# Side-chain substitutions in a minibinder against a PRELI/MSF1 domain

The surface that this minibinder covers runs along a target helix and extends over neighboring strands and loops, mixing small and aromatic nonpolar side chains with charged ones. It belongs to a PRELI/MSF1 domain-containing protein from the fungal family Sclerotiniaceae. The binder has 65 residues, with two helices joined by a loop. All structures and binding outcomes here are computed predictions, and none comes from an experiment.

Target sequence: MKVFSSDCKFDYSWEEVSTANWRKYCPWNEKSTHVIAVDTLSRHVDAETGILRTERLITCKQSAPKWLQSLMGGKDTSHVFETSYVDPVTKKVTMTSTNLTFSNIINVQETVVYKPLSANSTQFVQTAQITALCGGWQKVKNAVEDATVTAFSENARKGKEGFEAVLAMSRRVFSEEKMRQQQAATVV

Starting binder sequence: RKLTEEELEELRPKFKEFFQFLMKFLGSGFGFPIDDDEDVLKSPAARKAFERTFRVLVEEIEDEN

Structure prediction before any mutation:
């Protein structure tokens, strides 16, 4: 098992980040075009805490090489299970995810936390636990896990860039609408 | 036994396919995998990881044979 950890800041309010997070699979995020379905499996508000718990199944167009599919089984799609918690008091959002597909070869358990850092900034903290299941070939297992940590680091950077593009587009649209409303108000 | 050059030439592209799948299968920390048509080995870090992992795989196969 190997662990990846990352911490970064978005110069966007928590409200902007939380709204964009629900829309991260939208067409203007060029880093998510392989996501073909998002299914909400459950949604529940805890009566005592007000915490919203949501479970989602994410389906991606992603297939293993044909020779690997023949050897280990597989399909042209993959599935990720995601659980999220939104705390209305602290505004902390916790998202956990794990792959359901190929979990007999490699398992990734990811936790992402969003929380406000200031009125206009949001902290993003990410951890992932990566376990390769290579039975008996401990050196290969370790090397695969190390390579996967490298992949996660590069993919985290690309994912941050894609999410910032969503945030920037959302802010631009709202800014343009606000300017038009202000101009209309001053024209008499 | 040591793998012949022909055996290595057959193994390497299959391992590259697996490595590309692995690198693209994994999430980005925003709850979704990255789909990127670029050659994974364009990244220097990915190239180092590939060569290291491939060397370890070959050594393990040779030790069992």
């Amino acid at each position: 098992m190997k662990v990846f950890s990352s911490d970064c800041k978005f110069d966007y309010s928590w409200e902007e980040v939380s709204t964009a997070n629900w829309r991260k699979y939208c067409p203007w995020n060029e880093k998510s075009t392989h996501v073909i379905a998002v299914d909400t499996l459950s949604r529940h508000v805890d009566a005592e805490t007000g915490i919203l718990r949501t479970e989602r199944l994410i389906t991606c167009k992603q297939s293993a090489p044909k020779w690997l599919q023949s050897l280990m089984g597989g399909k042209d799609t993959s599935h990720v299970f995601e659980t999220s918690y939104v705390d209305p008091v602290t505004k902390k959002v916790t998202m956990t995810s794990t792959n359901l597909t190929f979990s007999n070869i490699i398992n990734v358990q990811e936790t992402v936390v969003y929380k406000p850092l200031s009125a206009n900034s949001t902290q993003f903290v990410q951890t992932a636990q990566i376990t390769a299941l290579c039975g008996g070939w401990q050196k290969v297992k370790n090397a695969v896990e190390d390579a996967t940590v490298t992949a996660f680091s590069e993919n985290a950077r690309k994912g941050k860039e894609g999410f910032e593009a969503v945030l920037a587009m959302s802010r631009r649209v709202f800014s343009e609408e606000k300017m038009r409303q202000q101009q209309a108000a001053t024209v008499v | 036994r040591k793998l012949t050059e022909e055996e290595l030439e057959e193994l390497r592209p299959k391992f590259k396919e697996f490595f590309q799948f692995l690198m693209k299968f994994l999430g980005s920390g925003f709850g979704f995998p990255i789909d990127d048509d670029e050659d994974v080995l364009k990244s220097p870090a990915a190239r180092k990881a590939f060569e290291r992992t491939f060397r370890v795989l070959v050594e393990e196969i040779e030790d069992e044979n």

At the start, F18, F21 and F25 on the binder's first helix cover a target patch that includes W67, L68 and F102. The binder's second helix follows the target from A147 toward W137. Each trial makes one substitution in the working design, meaning the best binder so far, and is compared with it.

## Trial 1: V56W

V56W likely makes the binder looser than the working design. On the second helix, V56 fits against target K139, V140 and A143. Tryptophan gives up all three for target D146, and binder F21 loses target S63 and P65. The large indole seems unable to use the space that suits valine, so V56 stays.

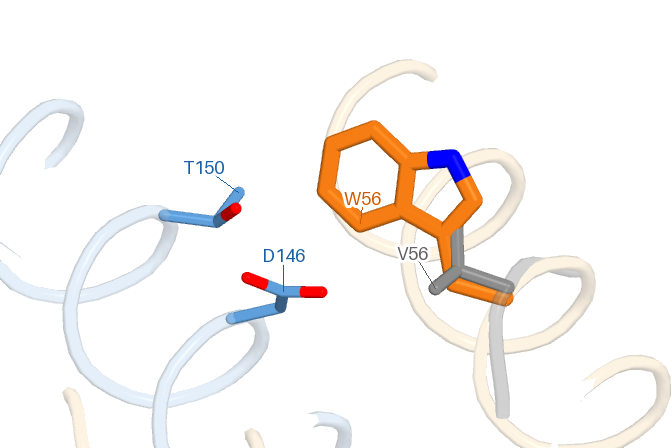
V56W near target D146 and T150, with the old binder laid onto the new pose; the old side chain is gray, the new one orange and target residues blue. Only one of the repeated predictions is pictured each time, with dashes for its possible hydrogen bonds; only those that persist from model to model count as bonds in the text.

## Trial 2: E64H

E64H is predicted to be affinity-neutral. At the end of the second helix, glutamate lies against target W137 and forms a hydrogen bond with it. Histidine does both as well, which suggests that this contact does not require a negative charge. The working design keeps E64.

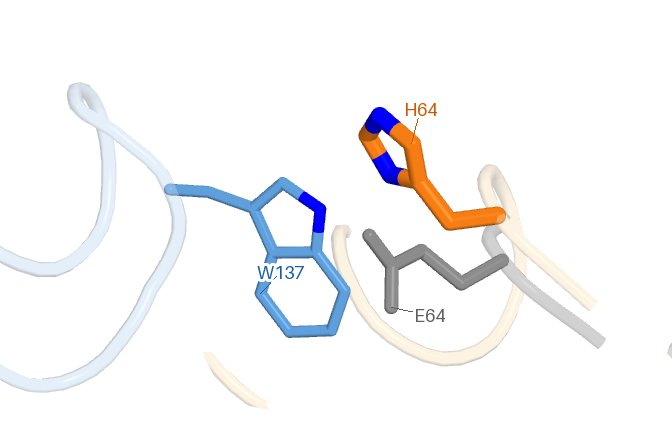
E64H beside target W137.

## Trial 3: F32V

The F32V change is computed to be neutral for binding. In the binder's loop, F32 has no consistent target partner in this design, and valine only grazes target Y25. Removing the ring therefore appears to cost little. Binder E38 gains a salt bridge to target K158 without evident benefit, and F32 is retained.

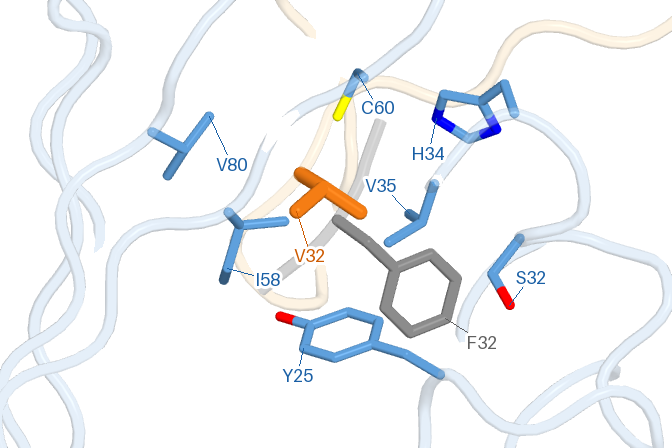
F32V with target Y25, H34, I58 and V80 among the residues shown.

## Trial 4: L26K

L26K, placed in the working design, leaves predicted binding about where it was. On the first helix, leucine contacts target T148 and F152, whereas lysine lies against target C60. A charge is usually costly at a nonpolar site, but the flexible lysine may avoid that cost by settling elsewhere. L26 stays.

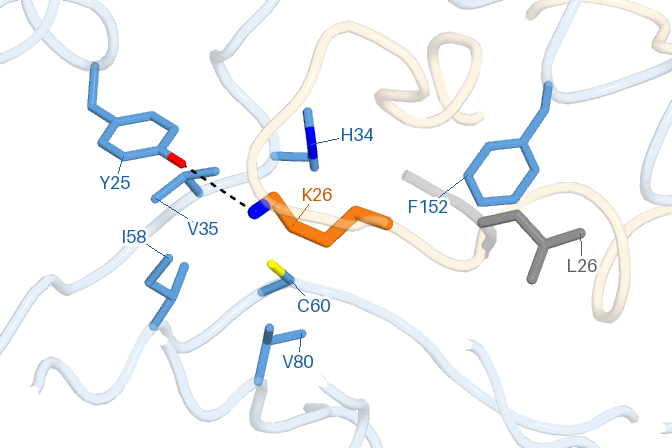
L26K with target H34, C60, V80, F152 and nearby residues.

## Trial 5: F30R

For the F30R variant, the predicted strength of binding shrinks sharply. F30, on the first helix, makes only glancing contact with target E110, and the arginine variant cannot be placed reliably on the target. The contacts do not explain so large a loss, although the ring may support nonpolar packing that a charged group cannot. F30 is kept.

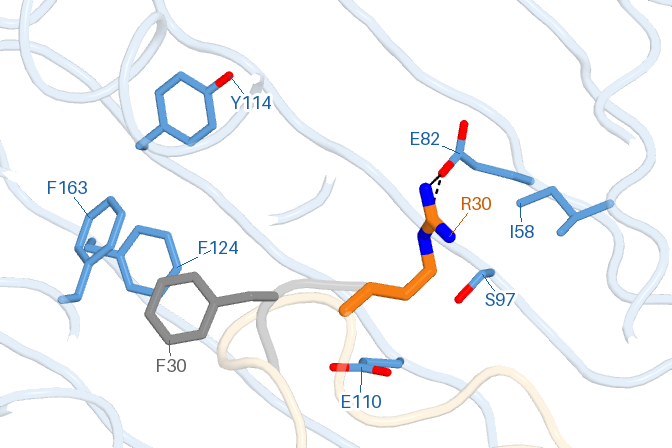
F30R with target residues including I58, E82, S97 and E110.

## Trial 6: A45I

A45I likely loosens binding relative to the working design. Both alanine and isoleucine, early in the second helix, only brush target T150 and E154. Binder F32 and A49 even gain contacts, with target G162 and T150 respectively, so the contacts leave the loss unexplained. One possibility is that a β-branched side chain suits this helical turn less well. A45 remains.

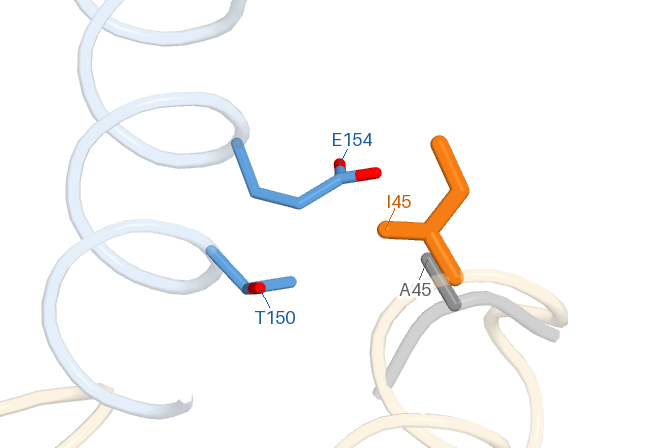
A45I opposite target T150 and E154.

## Trial 7: P33I

The prediction for P33I is that it probably reduces affinity. The loop proline lightly touches target K31 and H34, and isoleucine rests more fully against H34. Proline restricts the backbone, however, so the closer contact may come at the price of a less ordered loop. The working design keeps P33.

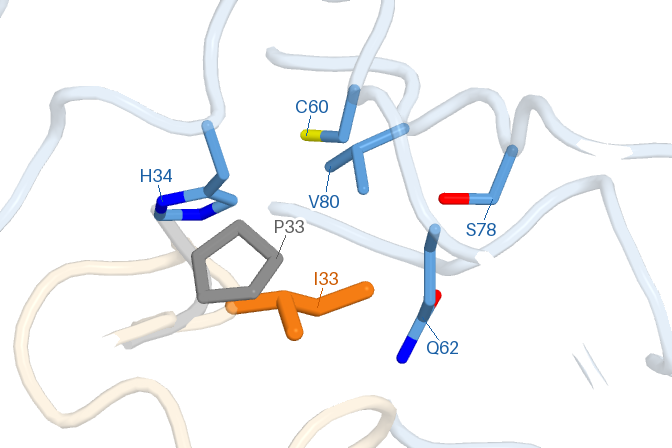
P33I with target H34, C60, Q62, S78 and V80.

## Trial 8: A45R

The A45R change is expected to be neutral for binding. Arginine lies against target E154, which alanine scarcely reaches, but forms no salt bridge. Binder F21 meanwhile loses target S63 and P65. Since arginine is long and favors helices, the trouble with isoleucine here is more plausibly shape than size. A45 again stays.

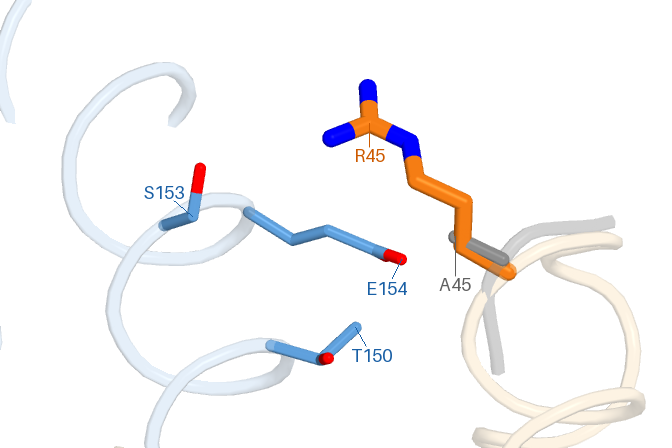
A45R beside target T150, S153 and E154.

## Trial 9: T53F

T53F, introduced into the working design, shifts modelled binding unfavorably. Threonine on the second helix meets target A143 and V144, and phenylalanine keeps both while adding A147. The first helix also adjusts: among other changes, binder L22 loses target I106 and binder L26 loses target T148. The ring may be too bulky where the helices approach closely. T53 is retained.

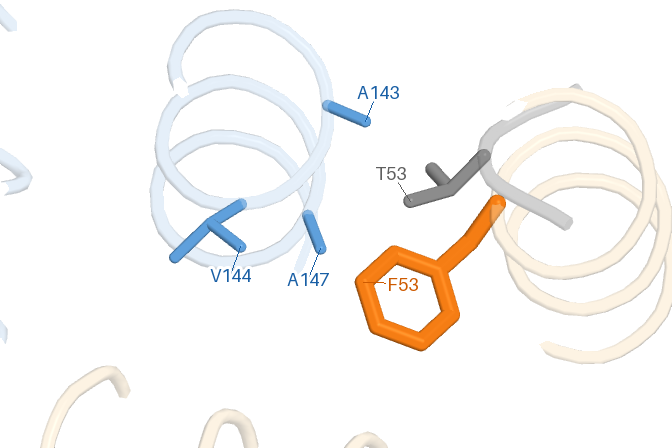
T53F against target A143, V144 and A147.

## Trial 10: S28Q

For the S28Q variant, the computed strength of binding grows. Serine, late in the first helix, has no lasting contact with the target. Glutamine rests against target H34 and forms a hydrogen bond with it that involves the backbone. Its greater reach plausibly supplies a polar anchor that outweighs the contact lost between binder I34 and target N155. S28Q enters the working design.

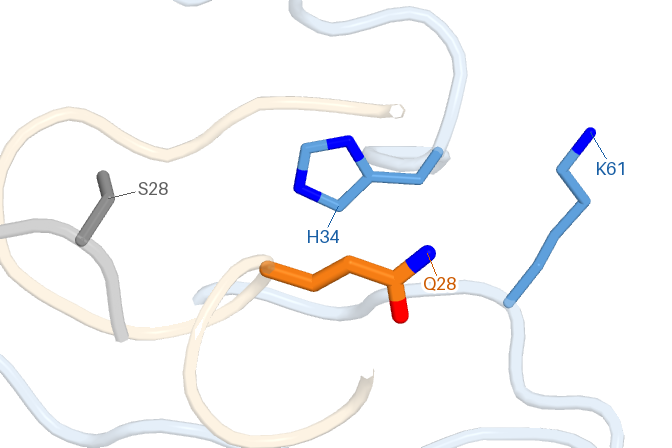
S28Q near target H34 and K61, with the old binder laid onto the new pose.

## Trial 11: A46L

A46L likely gives a tighter binder than the working design. Alanine on the second helix hardly reaches target T150, whereas leucine spans target T150, A151 and E154. It appears to fill space along the target helix, covering methyl groups and the nonpolar stem of glutamate. The gain comes despite the loss of binder R52's salt bridge to target D146, and A46L is carried forward.

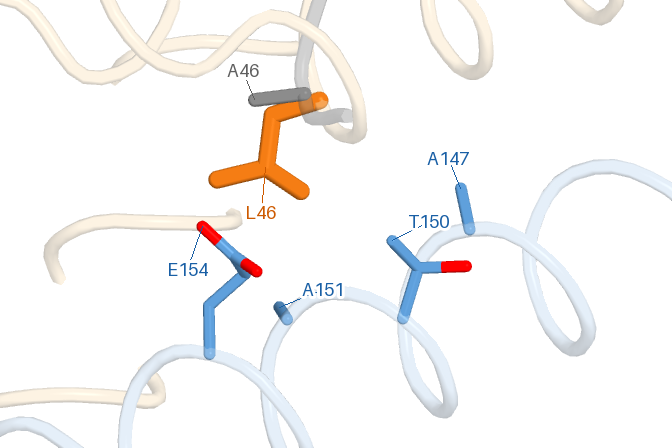
A46L with target A147, T150, A151 and E154.

## Trial 12: I61D

I61D is predicted to be strongly affinity-reducing. Isoleucine, late in the second helix, sits against target W137, and aspartate retains only a faint contact. A short, charged side chain is a poor partner for the broad nonpolar surface of an indole and is costly to strip of water, which probably accounts for the loss. I61 stays.

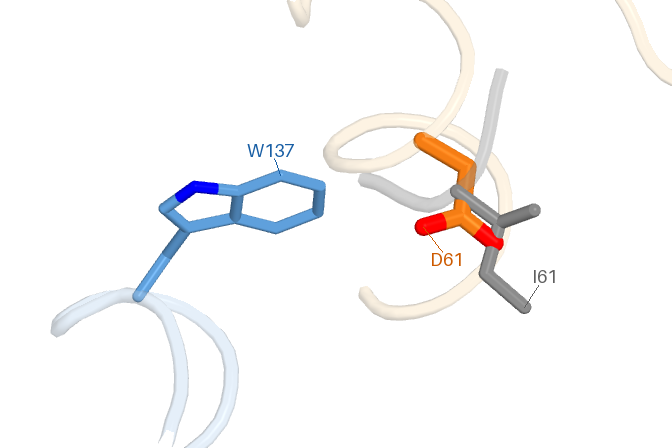
I61D beside target W137.

## Trial 13: E17V

The E17V change is modelled as neutral for binding. On the first helix, glutamate contacts target P65 and forms a hydrogen bond to target W67. Valine loses that bond but lies against both residues, so nonpolar contact may compensate for the polar one. The working design keeps E17.

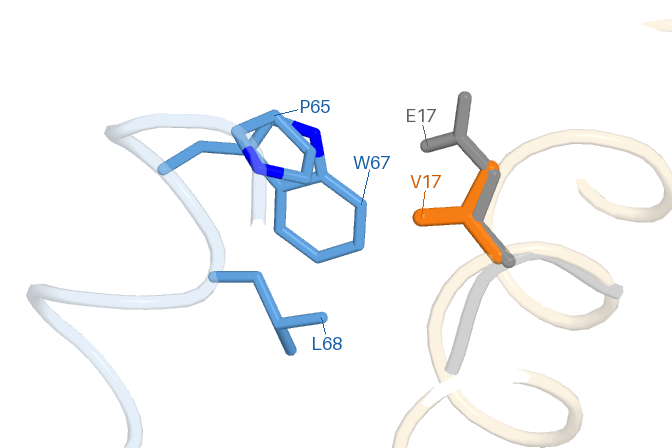
E17V with target P65, W67 and L68.

## Trial 14: G27M

G27M, placed in the working design, shifts predicted binding favorably. Glycine on the first helix only skims target N155, while methionine reaches target A151, F152 and N155. Binder L26 also gains target F152, and binder F32 gains target F4 and A156, although binder L22, F25 and V56 each lose a partner. Methionine probably fills a gap and may also steady the helix. G27M joins the working design.

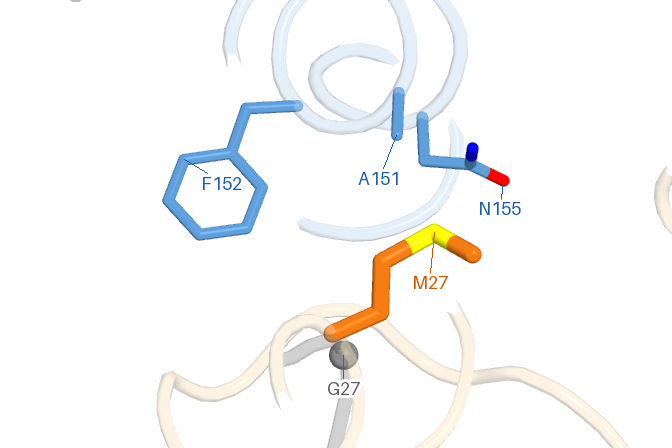
G27M with target A151, F152 and N155.

## Trial 15: L26R

For the L26R variant, the expected strength of binding shrinks. Leucine sits against target I106, T148 and F152. Arginine leaves this patch for marginal contacts around target H34, C60 and V80, the binder shifts, and its M27 loses target A151. Lysine is tolerated in trial 4, so charge alone is an incomplete explanation. The larger guanidinium group may be harder to accommodate, or the interface may be less forgiving after the intervening substitutions. L26 stays.

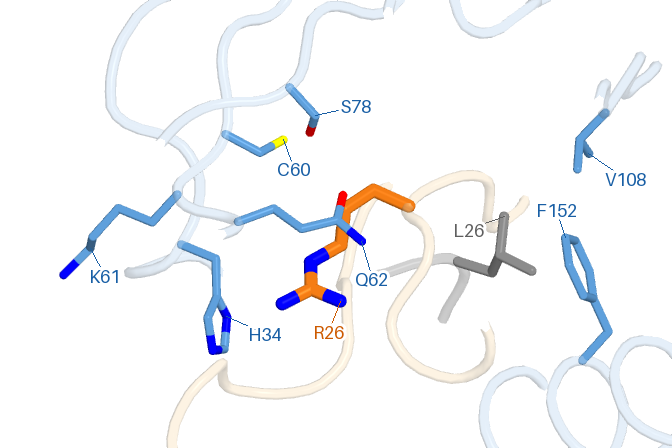
L26R with target residues including H34, C60, Q62 and F152.

## Trial 16: L26V

L26V likely makes the binder neither tighter nor looser than the working design. Valine preserves leucine's contacts with target I106, T148 and F152, while binder L22 and F25 rearrange to touch I106 as well. A smaller nonpolar side chain thus seems sufficient, but it offers no clear advantage, and L26 is kept.

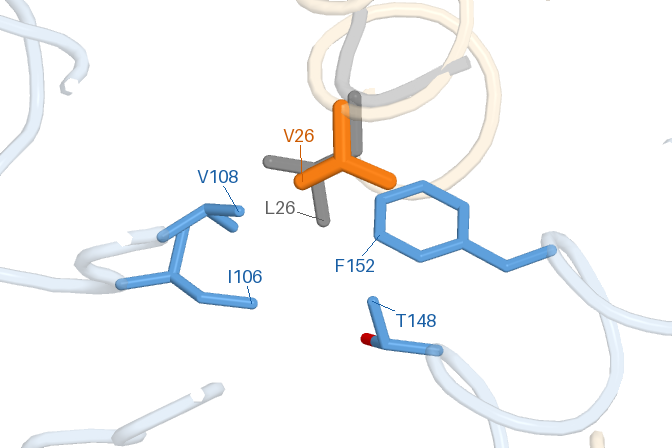
L26V with target I106, V108, T148 and F152.

## Trial 17: E60Q

E60Q is computed to be affinity-neutral. On the second helix, glutamate and glutamine both lie against target W137 and V140. Their shapes are nearly identical, so the contact appears to depend more on the body of the side chain than on its charge. E60 remains.

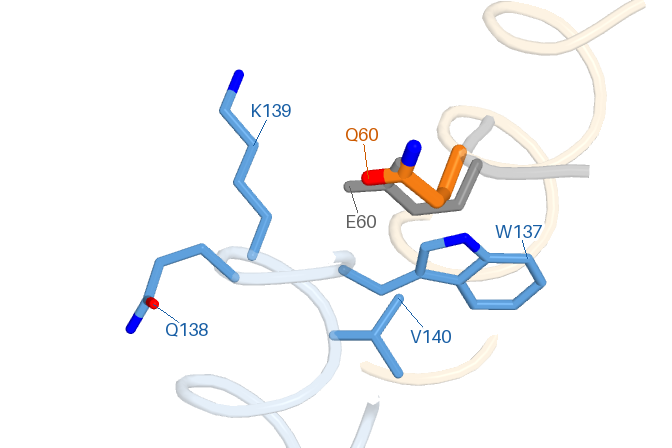
E60Q with target W137, Q138, K139 and V140.

## The final design and what the target favors

The best design combines S28Q, A46L and G27M. It is predicted to bind far better than the starting design, and its interface is modelled with confidence.

Final binder sequence: RKLTEEELEELRPKFKEFFQFLMKFLMQGFGFPIDDDEDVLKSPALRKAFERTFRVLVEEIEDEN

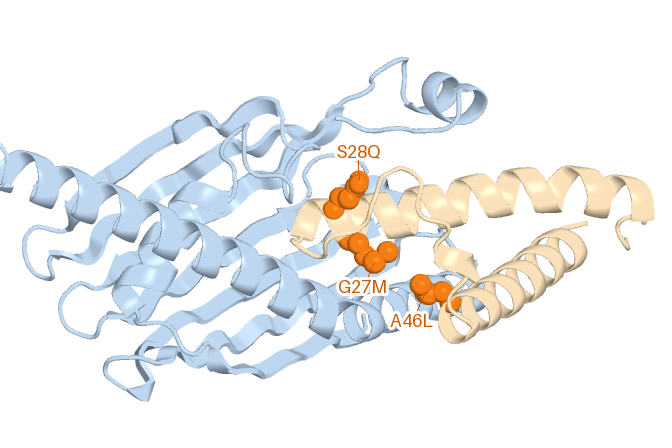
The final complex, with the target pale blue, the binder pale orange and the side chains changed by G27M, S28Q and A46L as orange spheres.

The predictions favor a largely nonpolar binding face with side chains sized to the available space. Along the target helix from T150 to N155, they favor methionine at binder position 27 and leucine at 46 over very small residues. Leucine or valine at binder position 26 covers target I106, T148 and F152, and glutamine at binder position 28 supplies a polar partner for target H34.

The predictions also favor keeping nonpolar I61 on the binder against target W137, and aromatic F30, which in the final model lies on the target's strands around S97, V108 and E110. Binder F18, F21 and F25 carry much of the contact around target W67, L68 and F102, although no trial tests them. Binder positions 17, 60 and 64 accept replacements that keep the same target partners.

The substitutions to avoid, according to the models, are above all arginine at binder position 30 and aspartate at 61. Large aromatic rings at 53 and 56, arginine at 26, isoleucine at 45 and probably isoleucine in place of P33 are also disfavored. Added bulk appears to help where it fills a gap, while compact side chains are favored where the binder already lies close to the target helix.